Designing a minibinder against a DUF6894 protein

The starting design is a 75-residue minibinder that lays a long strand alongside a strand of its target and rests a helix on the neighbouring helical surface. The target is a DUF6894 domain-containing protein from an unclassified Bosea, possibly just one domain of it.

Target sequence: MPHYFFMTRAGAAVSDGIDPVELPDDGTALAEAIRSLGEMAKDELPLGVREISVTVRTAQGKTIYDARLAISVTSRSD

Starting design: MSKKIEVKITLEIKAEKPLSKEEAARRGLRGFDRKTNRMEIILVDDDLETLAKIAARYLELIADGKGDEIPIIRN

Predicted starting complex, target first:
């Protein structure tokens, strides 16, 4: 089963992504990257973080996905 | 007299191989703009913490291949 590496960023918090994750294919790795973006957004958006990303690399070191979440907050008053 | 918070969330996916229309549909990314590799989700509520929870649920649905269940406010 292929191994993937996930490097994450949420504001100043960075994970190096050195622990391999066994997943069946690239599509599943993309799905997990998107899920991670959602989990980080839930925790980080209330704290003021506005950019979150996950980089997916193969065991050969090749970046195959860079999934990014950009958040813009606007308040309105009547 | 209410305050409203608009949260625009842009999901951008850069891939070594561009996502095909069929692959994006399989992942539930039907609002995804293949030209820019971006999808926008707009949430409006009084409460940022509630909006953050909704955003996380929508991204979980996309990850599960259930992006069709997400209301897309901008296309």
């Amino acid at each position: 089963m292929p191994h993937y590496f996930f490097m994450t960023r949420a504001g100043a918090a960075v994970s190096d992504g050195i622990d391999p994750v066994e997943l069946p294919d690239d599509g599943t790795a993309l799905a997990e990257a998107i899920r991670s973006l959602g989990e980080m957004a839930k925790d980080e958006l209330p704290l003021g973080v506005r950019e979150i990303s996950v980089t997916v690399r193969t065991a050969q070191g090749k970046t195959i996905y860079d999934a990014r979440l950009a958040i813009s907050v606007t308040s309105r008053s009547d | 007299m209410s305050k409203k918070i608009e949260v625009k969330i842009t999901l951008e996916i850069k891939a070594e191989k561009p996502l095909s229309k069929e692959e994006a549909a399989r992942r539930g990314l039907r609002g995804f703009d293949r030209k820019t590799n971006r999808m926008e989700i707009i949430l409006v509520d009084d409460d940022l913490e509630t909006l953050a929870k909704i955003a996380a649920r929508y991204l979980e649905l996309i990850a599960d291949g259930k992006g069709d269940e997400i209301p897309i406010i901008r296309n």

The binder's first strand and the loop after it, from K4 to E16, run antiparallel to the target's strand from R76 to I64, joined by backbone hydrogen bonds. The binder's second helix, from L48 to D64, covers the target's surface from A31 to P46, while its first helix reaches target G27 through R27. Structures and binding changes here are all computed, not measured, and reflect how a prediction rates each variant's interface.

1. Q: What does L59→M do in the binder's second helix? A: It is predicted to be neutral. Methionine touches the same target residues as leucine, I34, G38 and L69, so a flexible hydrophobic chain of similar size appears to serve equally well. The starting design remains the best design so far.

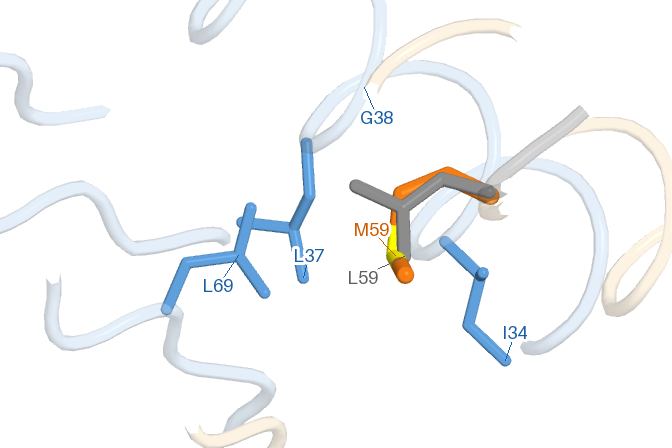
L59→M near target I34, L37, G38 and L69, with the old side chain gray, the new one orange and target residues blue. The close-ups each come from a single predicted structure, whose polar contacts are dashed; the discussion ignores those that don't recur across predictions.

2. Q: How does E6→L fare, early in the binder's strand? A: It is predicted to bind better and is carried forward. The backbone hydrogen bond to target T74 persists, and binder V7, I13 and E16 gain contacts with target V73, I34 and I64. Leucine adds no contact itself, but it suits strands better than glutamate and may steady the pairing.

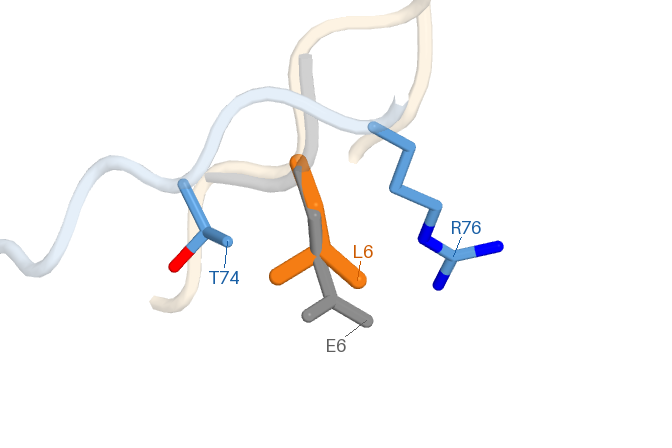
E6→L beside target T74 and R76.

3. Q: What about I9→S, further along that strand? A: The change is predicted to be deleterious and is dropped. Isoleucine rests against target L69, whereas serine only grazes L69, A70 and I71. Binder L11 and I13 also lose their contacts with target L69 and I34. A small polar group probably leaves this hydrophobic patch underfilled.

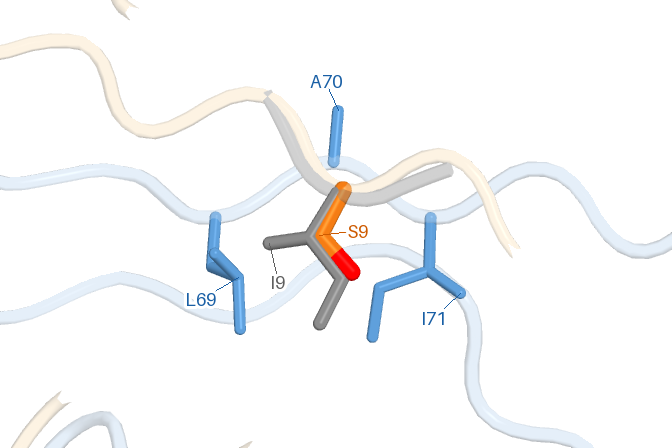
I9→S near target L69, A70 and I71.

4. Q: Does K14→R matter, late in the strand? A: It is predicted to be tolerated, without gain, and is not kept. Both residues hydrogen-bond through the backbone to target D66. Arginine brings its positive charge close to target R68, apparently at little cost.

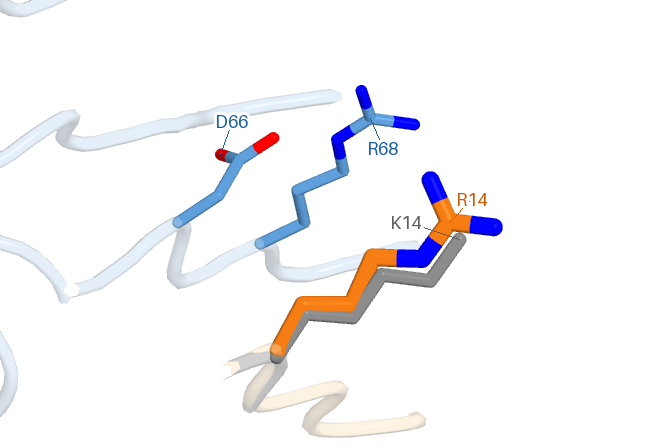
K14→R beside target D66 and R68.

5. Q: What follows from A56→S in the second helix? A: The predicted effect is negligible, so alanine stays. Serine keeps the contacts with target G38 and K42 and adds a hydrogen bond to the G38 backbone. That bond may merely repay the cost of taking a hydroxyl out of water.

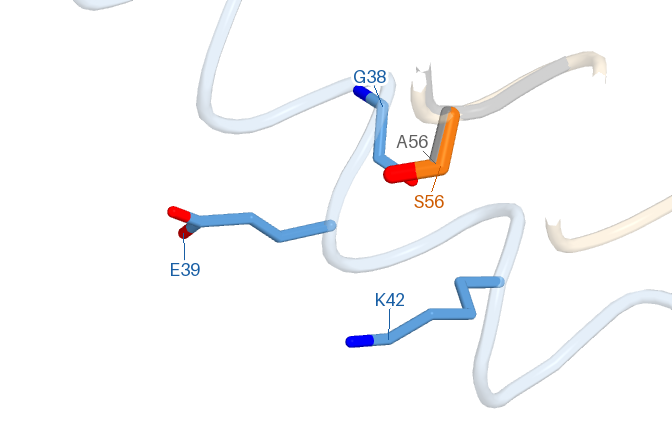
A56→S facing target G38, E39 and K42.

6. Q: And D64→N, at the end of that helix? A: This design is superior by the score and becomes the best design so far. Aspartate's salt bridge with target R35 gives way to a hydrogen bond from neutral asparagine. The contacts do not explain the gain, though an exposed salt bridge is often worth little.

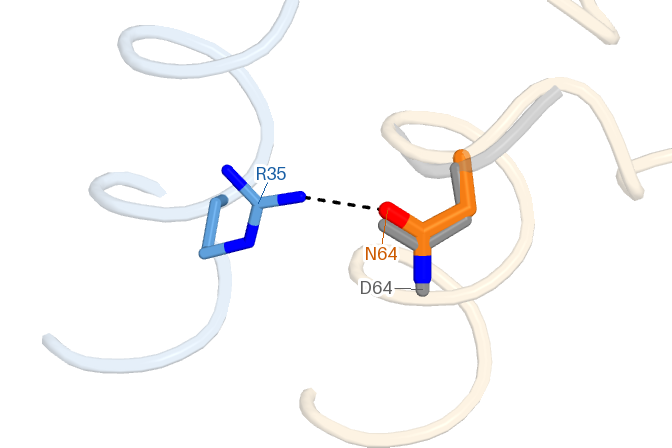
D64→N beside target R35.

7. Q: How does the second helix take L59→V? A: The design is predicted to bind far worse, and leucine stays. Valine still meets target G38 and L69, but touches L37 in place of I34. Binder L48 also loses target L45 and P46. Valine is short and a poor helix former, so it may alter how the whole helix sits.

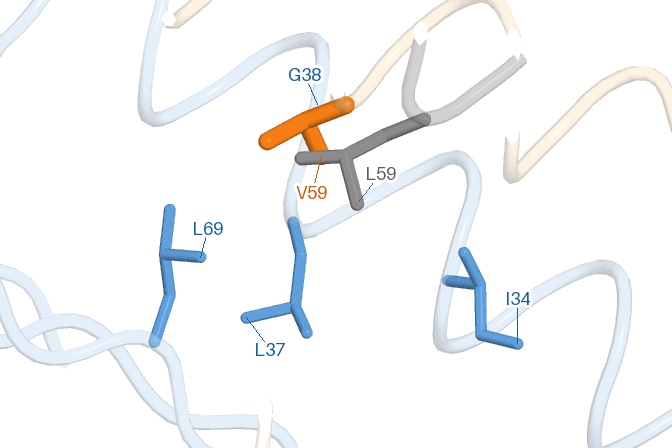
L59→V among target I34, L37, G38 and L69.

8. Q: What comes of L6→E + A15→E, near opposite ends of the strand? A: The pair is inferior by the score and is dropped. Position 6 keeps its backbone bond to target T74, and position 15 still touches target Y65, but binder E16 and E49 lose contact with target I64 and P46. Undoing the earlier leucine gain could account for this, so the cost of E15 alone is unknown.

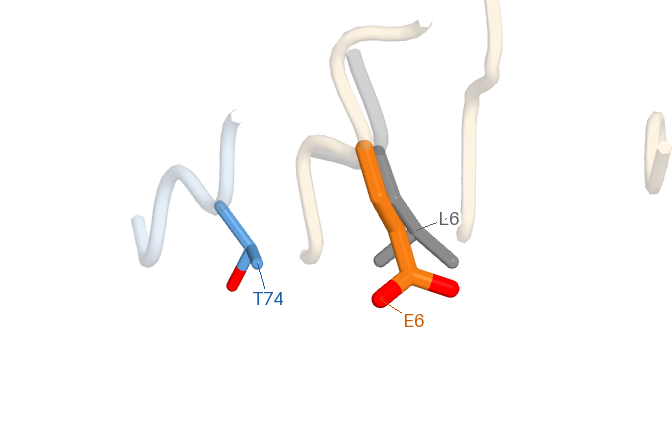
L6→E beside target T74.

9. Q: What about E12→Y + A24→I, in the strand and first helix? A: Together they are predicted to be beneficial, and both are carried forward. Tyrosine keeps the backbone bond to target R68 and adds side-chain contact with it, a pairing that suits an aromatic ring. Position 24 has no lasting target contact before or after, though it could influence the binder's own fold. Neither change can claim the gain alone.

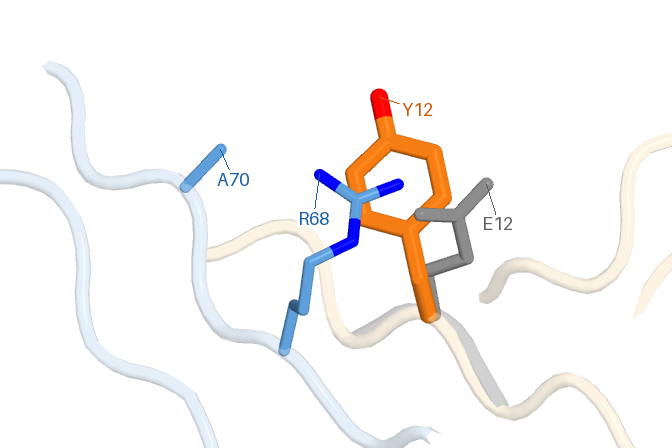
E12→Y near target R68 and A70.

10. Q: Does E60→L make a difference in the second helix? A: It is predicted to be neutral and is not adopted. Glutamate lies near the like charge of target E39, while leucine removes that proximity and leans on target R35. Binder M1 gains contact with target D78, but binder N64 loses its hydrogen bond to R35. These effects may cancel, or each may be small.

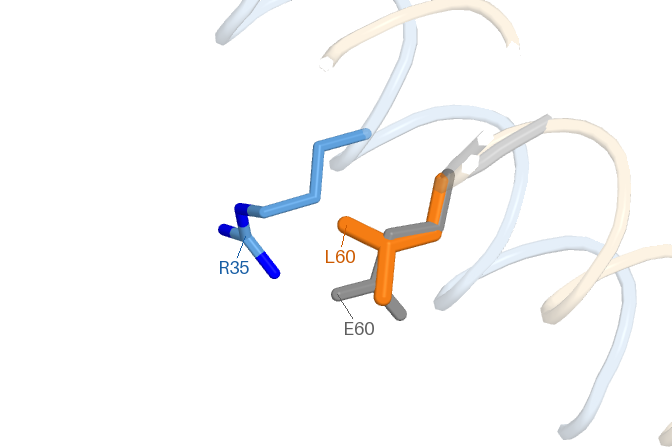
E60→L beside target R35.

11. Q: What happens with E16→A, in the loop after the strand? A: The design is predicted to bind about as well, and glutamate stays. Alanine gives up contact with target K62 but still touches target I64 and bonds to its backbone. The main chain seems to do most of the work here.

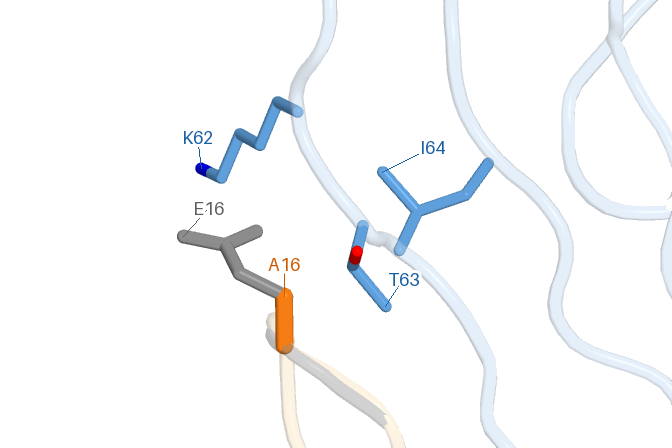
E16→A near target K62, T63 and I64.

12. Q: How does I9→Y fare in mid-strand? A: It is predicted to be severely damaging and is discarded. Tyrosine touches target I71 as well as L69, yet binder L48 and A52 both lose target P46. The bulky ring may push the helix out of place. With serine also unfavorable, this site seems to need a medium-sized hydrophobic residue.

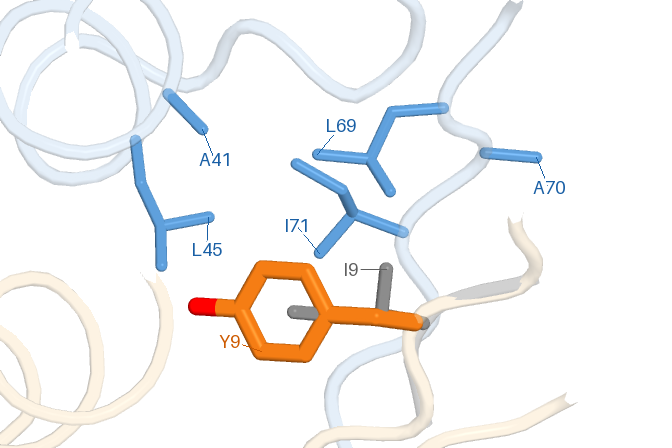
I9→Y among target A41, L45, L69, A70 and I71.

13. Q: What does L59→F do in the second helix? A: It is predicted to be tolerated, though no better, so leucine remains. Phenylalanine keeps target I34, G38 and L69, while binder I9 gains target I71 and binder A63 loses I34. Leucine, methionine and phenylalanine all reach I34 and valine does not, suggesting that length matters more than exact shape.

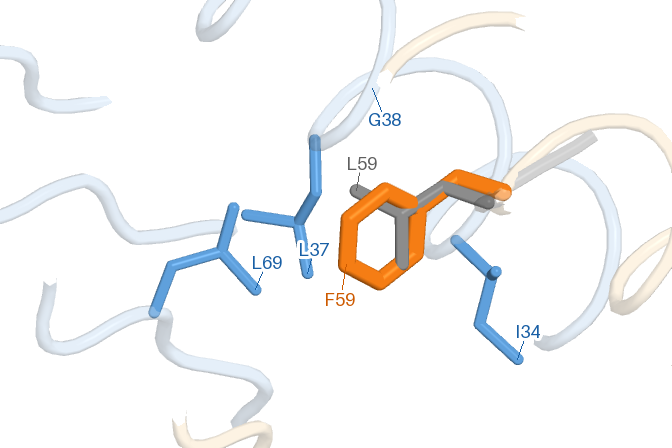
L59→F among target I34, L37, G38 and L69.

14. Q: And L11→I + K14→N, both in the strand? A: The predicted effect is essentially nil, and neither is kept. Isoleucine preserves the contact with target L69, asparagine preserves the backbone bond to target D66, and binder L6 picks up target R76. Each new residue appears able to do its predecessor's job.

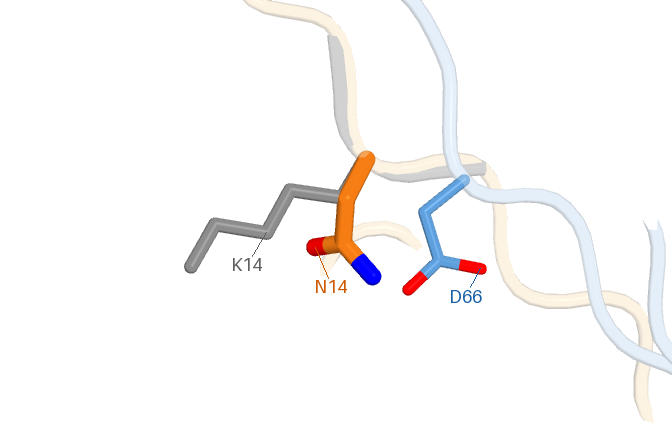
K14→N beside target D66.

15. Q: What results from Y12→E + E16→S, in the strand and loop? A: The pair is predicted to be neutral, leaving the best design so far unchanged. Both backbone bonds survive, to target R68 and I64, but the ring contact with R68 and the contact with target K62 disappear. Unless serine compensates, tyrosine is dispensable, which cautions against crediting it with the earlier gain.

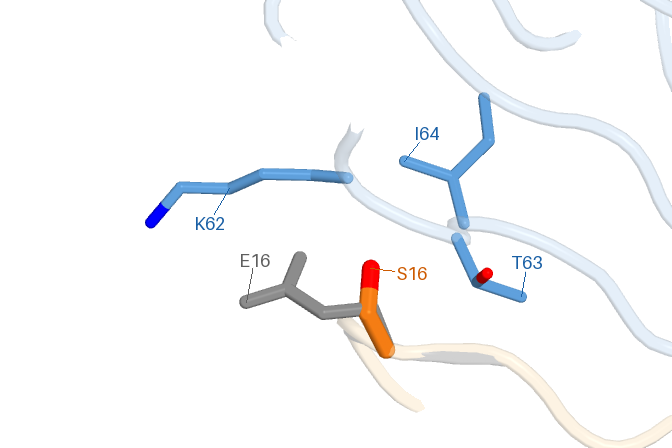
E16→S near target K62, T63 and I64.

16. Q: How do the neighbours L6→W + V7→Y fare? A: The predicted effect is strongly negative, and both are dropped. Tryptophan keeps the backbone bond and adds contacts with target T74 and R76, while tyrosine still meets target V73. Farther away, binder I13 and R27 lose target L30, and binder L48 trades target L45 for I71. The added bulk may shift the binder, though either ring could be responsible.

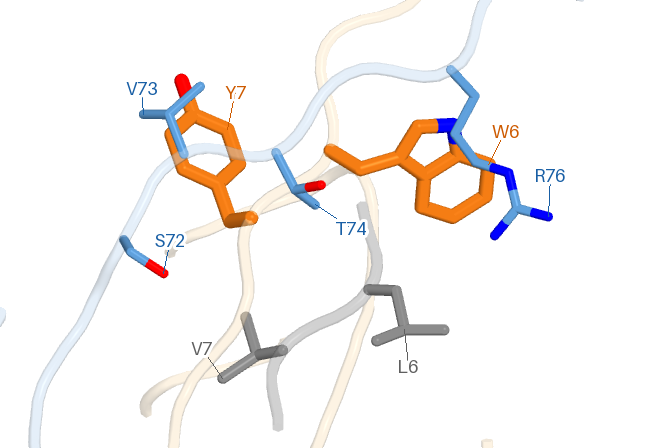
L6→W + V7→Y near target S72, V73, T74 and R76, with the old binder laid onto the new pose.

17. Q: What about L11→Y + R27→L, in the strand and first helix? A: This design is far inferior by the score and is set aside. Tyrosine touches target I34 in addition to L69. Leucine keeps target L30 and gains A31, but cannot make arginine's hydrogen bond to the target G27 backbone. Binder E16, K53 and A63 lose target I64, K42 and A31. Crowding, the missing bond or both may be to blame.

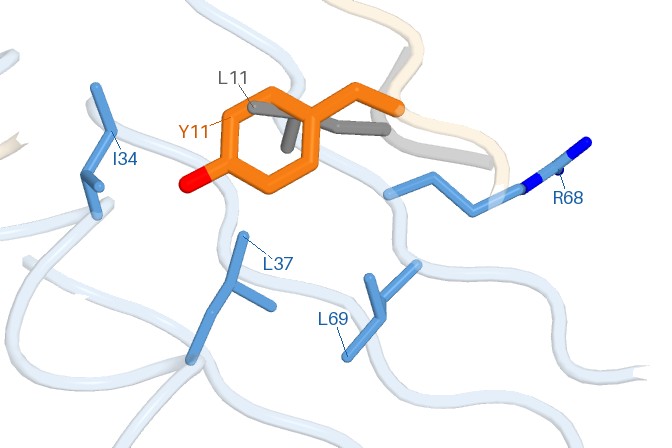
L11→Y among target I34, L37, R68 and L69.

The best design overall is design 9, carrying E6→L + E12→Y + A24→I + D64→N. It is predicted to bind far better than the start, and its modelled interface is confident.

Final design: MSKKILVKITLYIKAEKPLSKEEIARRGLRGFDRKTNRMEIILVDDDLETLAKIAARYLELIANGKGDEIPIIRN

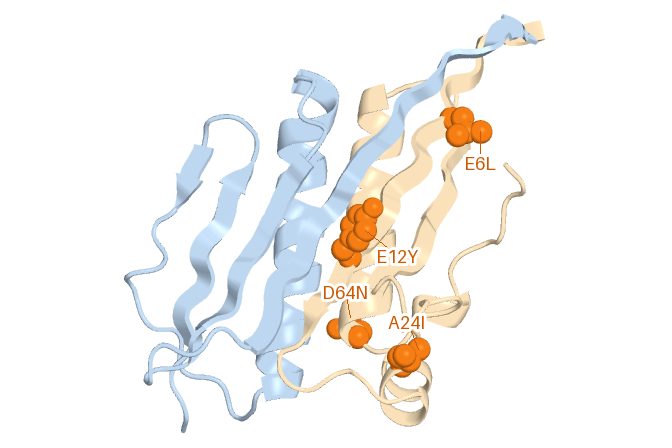
The final complex, with the target pale blue, the binder pale orange and side chains that differ from the start as orange spheres.

What does this target want from a binder? The predictions favor a long strand paired by backbone hydrogen bonds from target I64 to D78, with a helix covering the hydrophobic surface around target I34 and L69. They favor isoleucine at binder position 9, leucine or isoleucine at 11, and a sufficiently long hydrophobic side chain at 59, whether leucine, methionine or phenylalanine. Opposite target G38, alanine and serine both fit at binder position 56.

Toward the edges, the predictions prefer leucine to glutamate at binder position 6 and asparagine to aspartate at 64. Y12 and I24 are supported only as a pair, while positions 14, 16 and 60 accept the alternatives tried. The predictions disfavor serine or tyrosine at 9 and valine at 59, and also, only as pairs, W6 with Y7 and Y11 with L27. Large rings along the strand call for particular care, since the contacts they gain can come with losses elsewhere in the interface.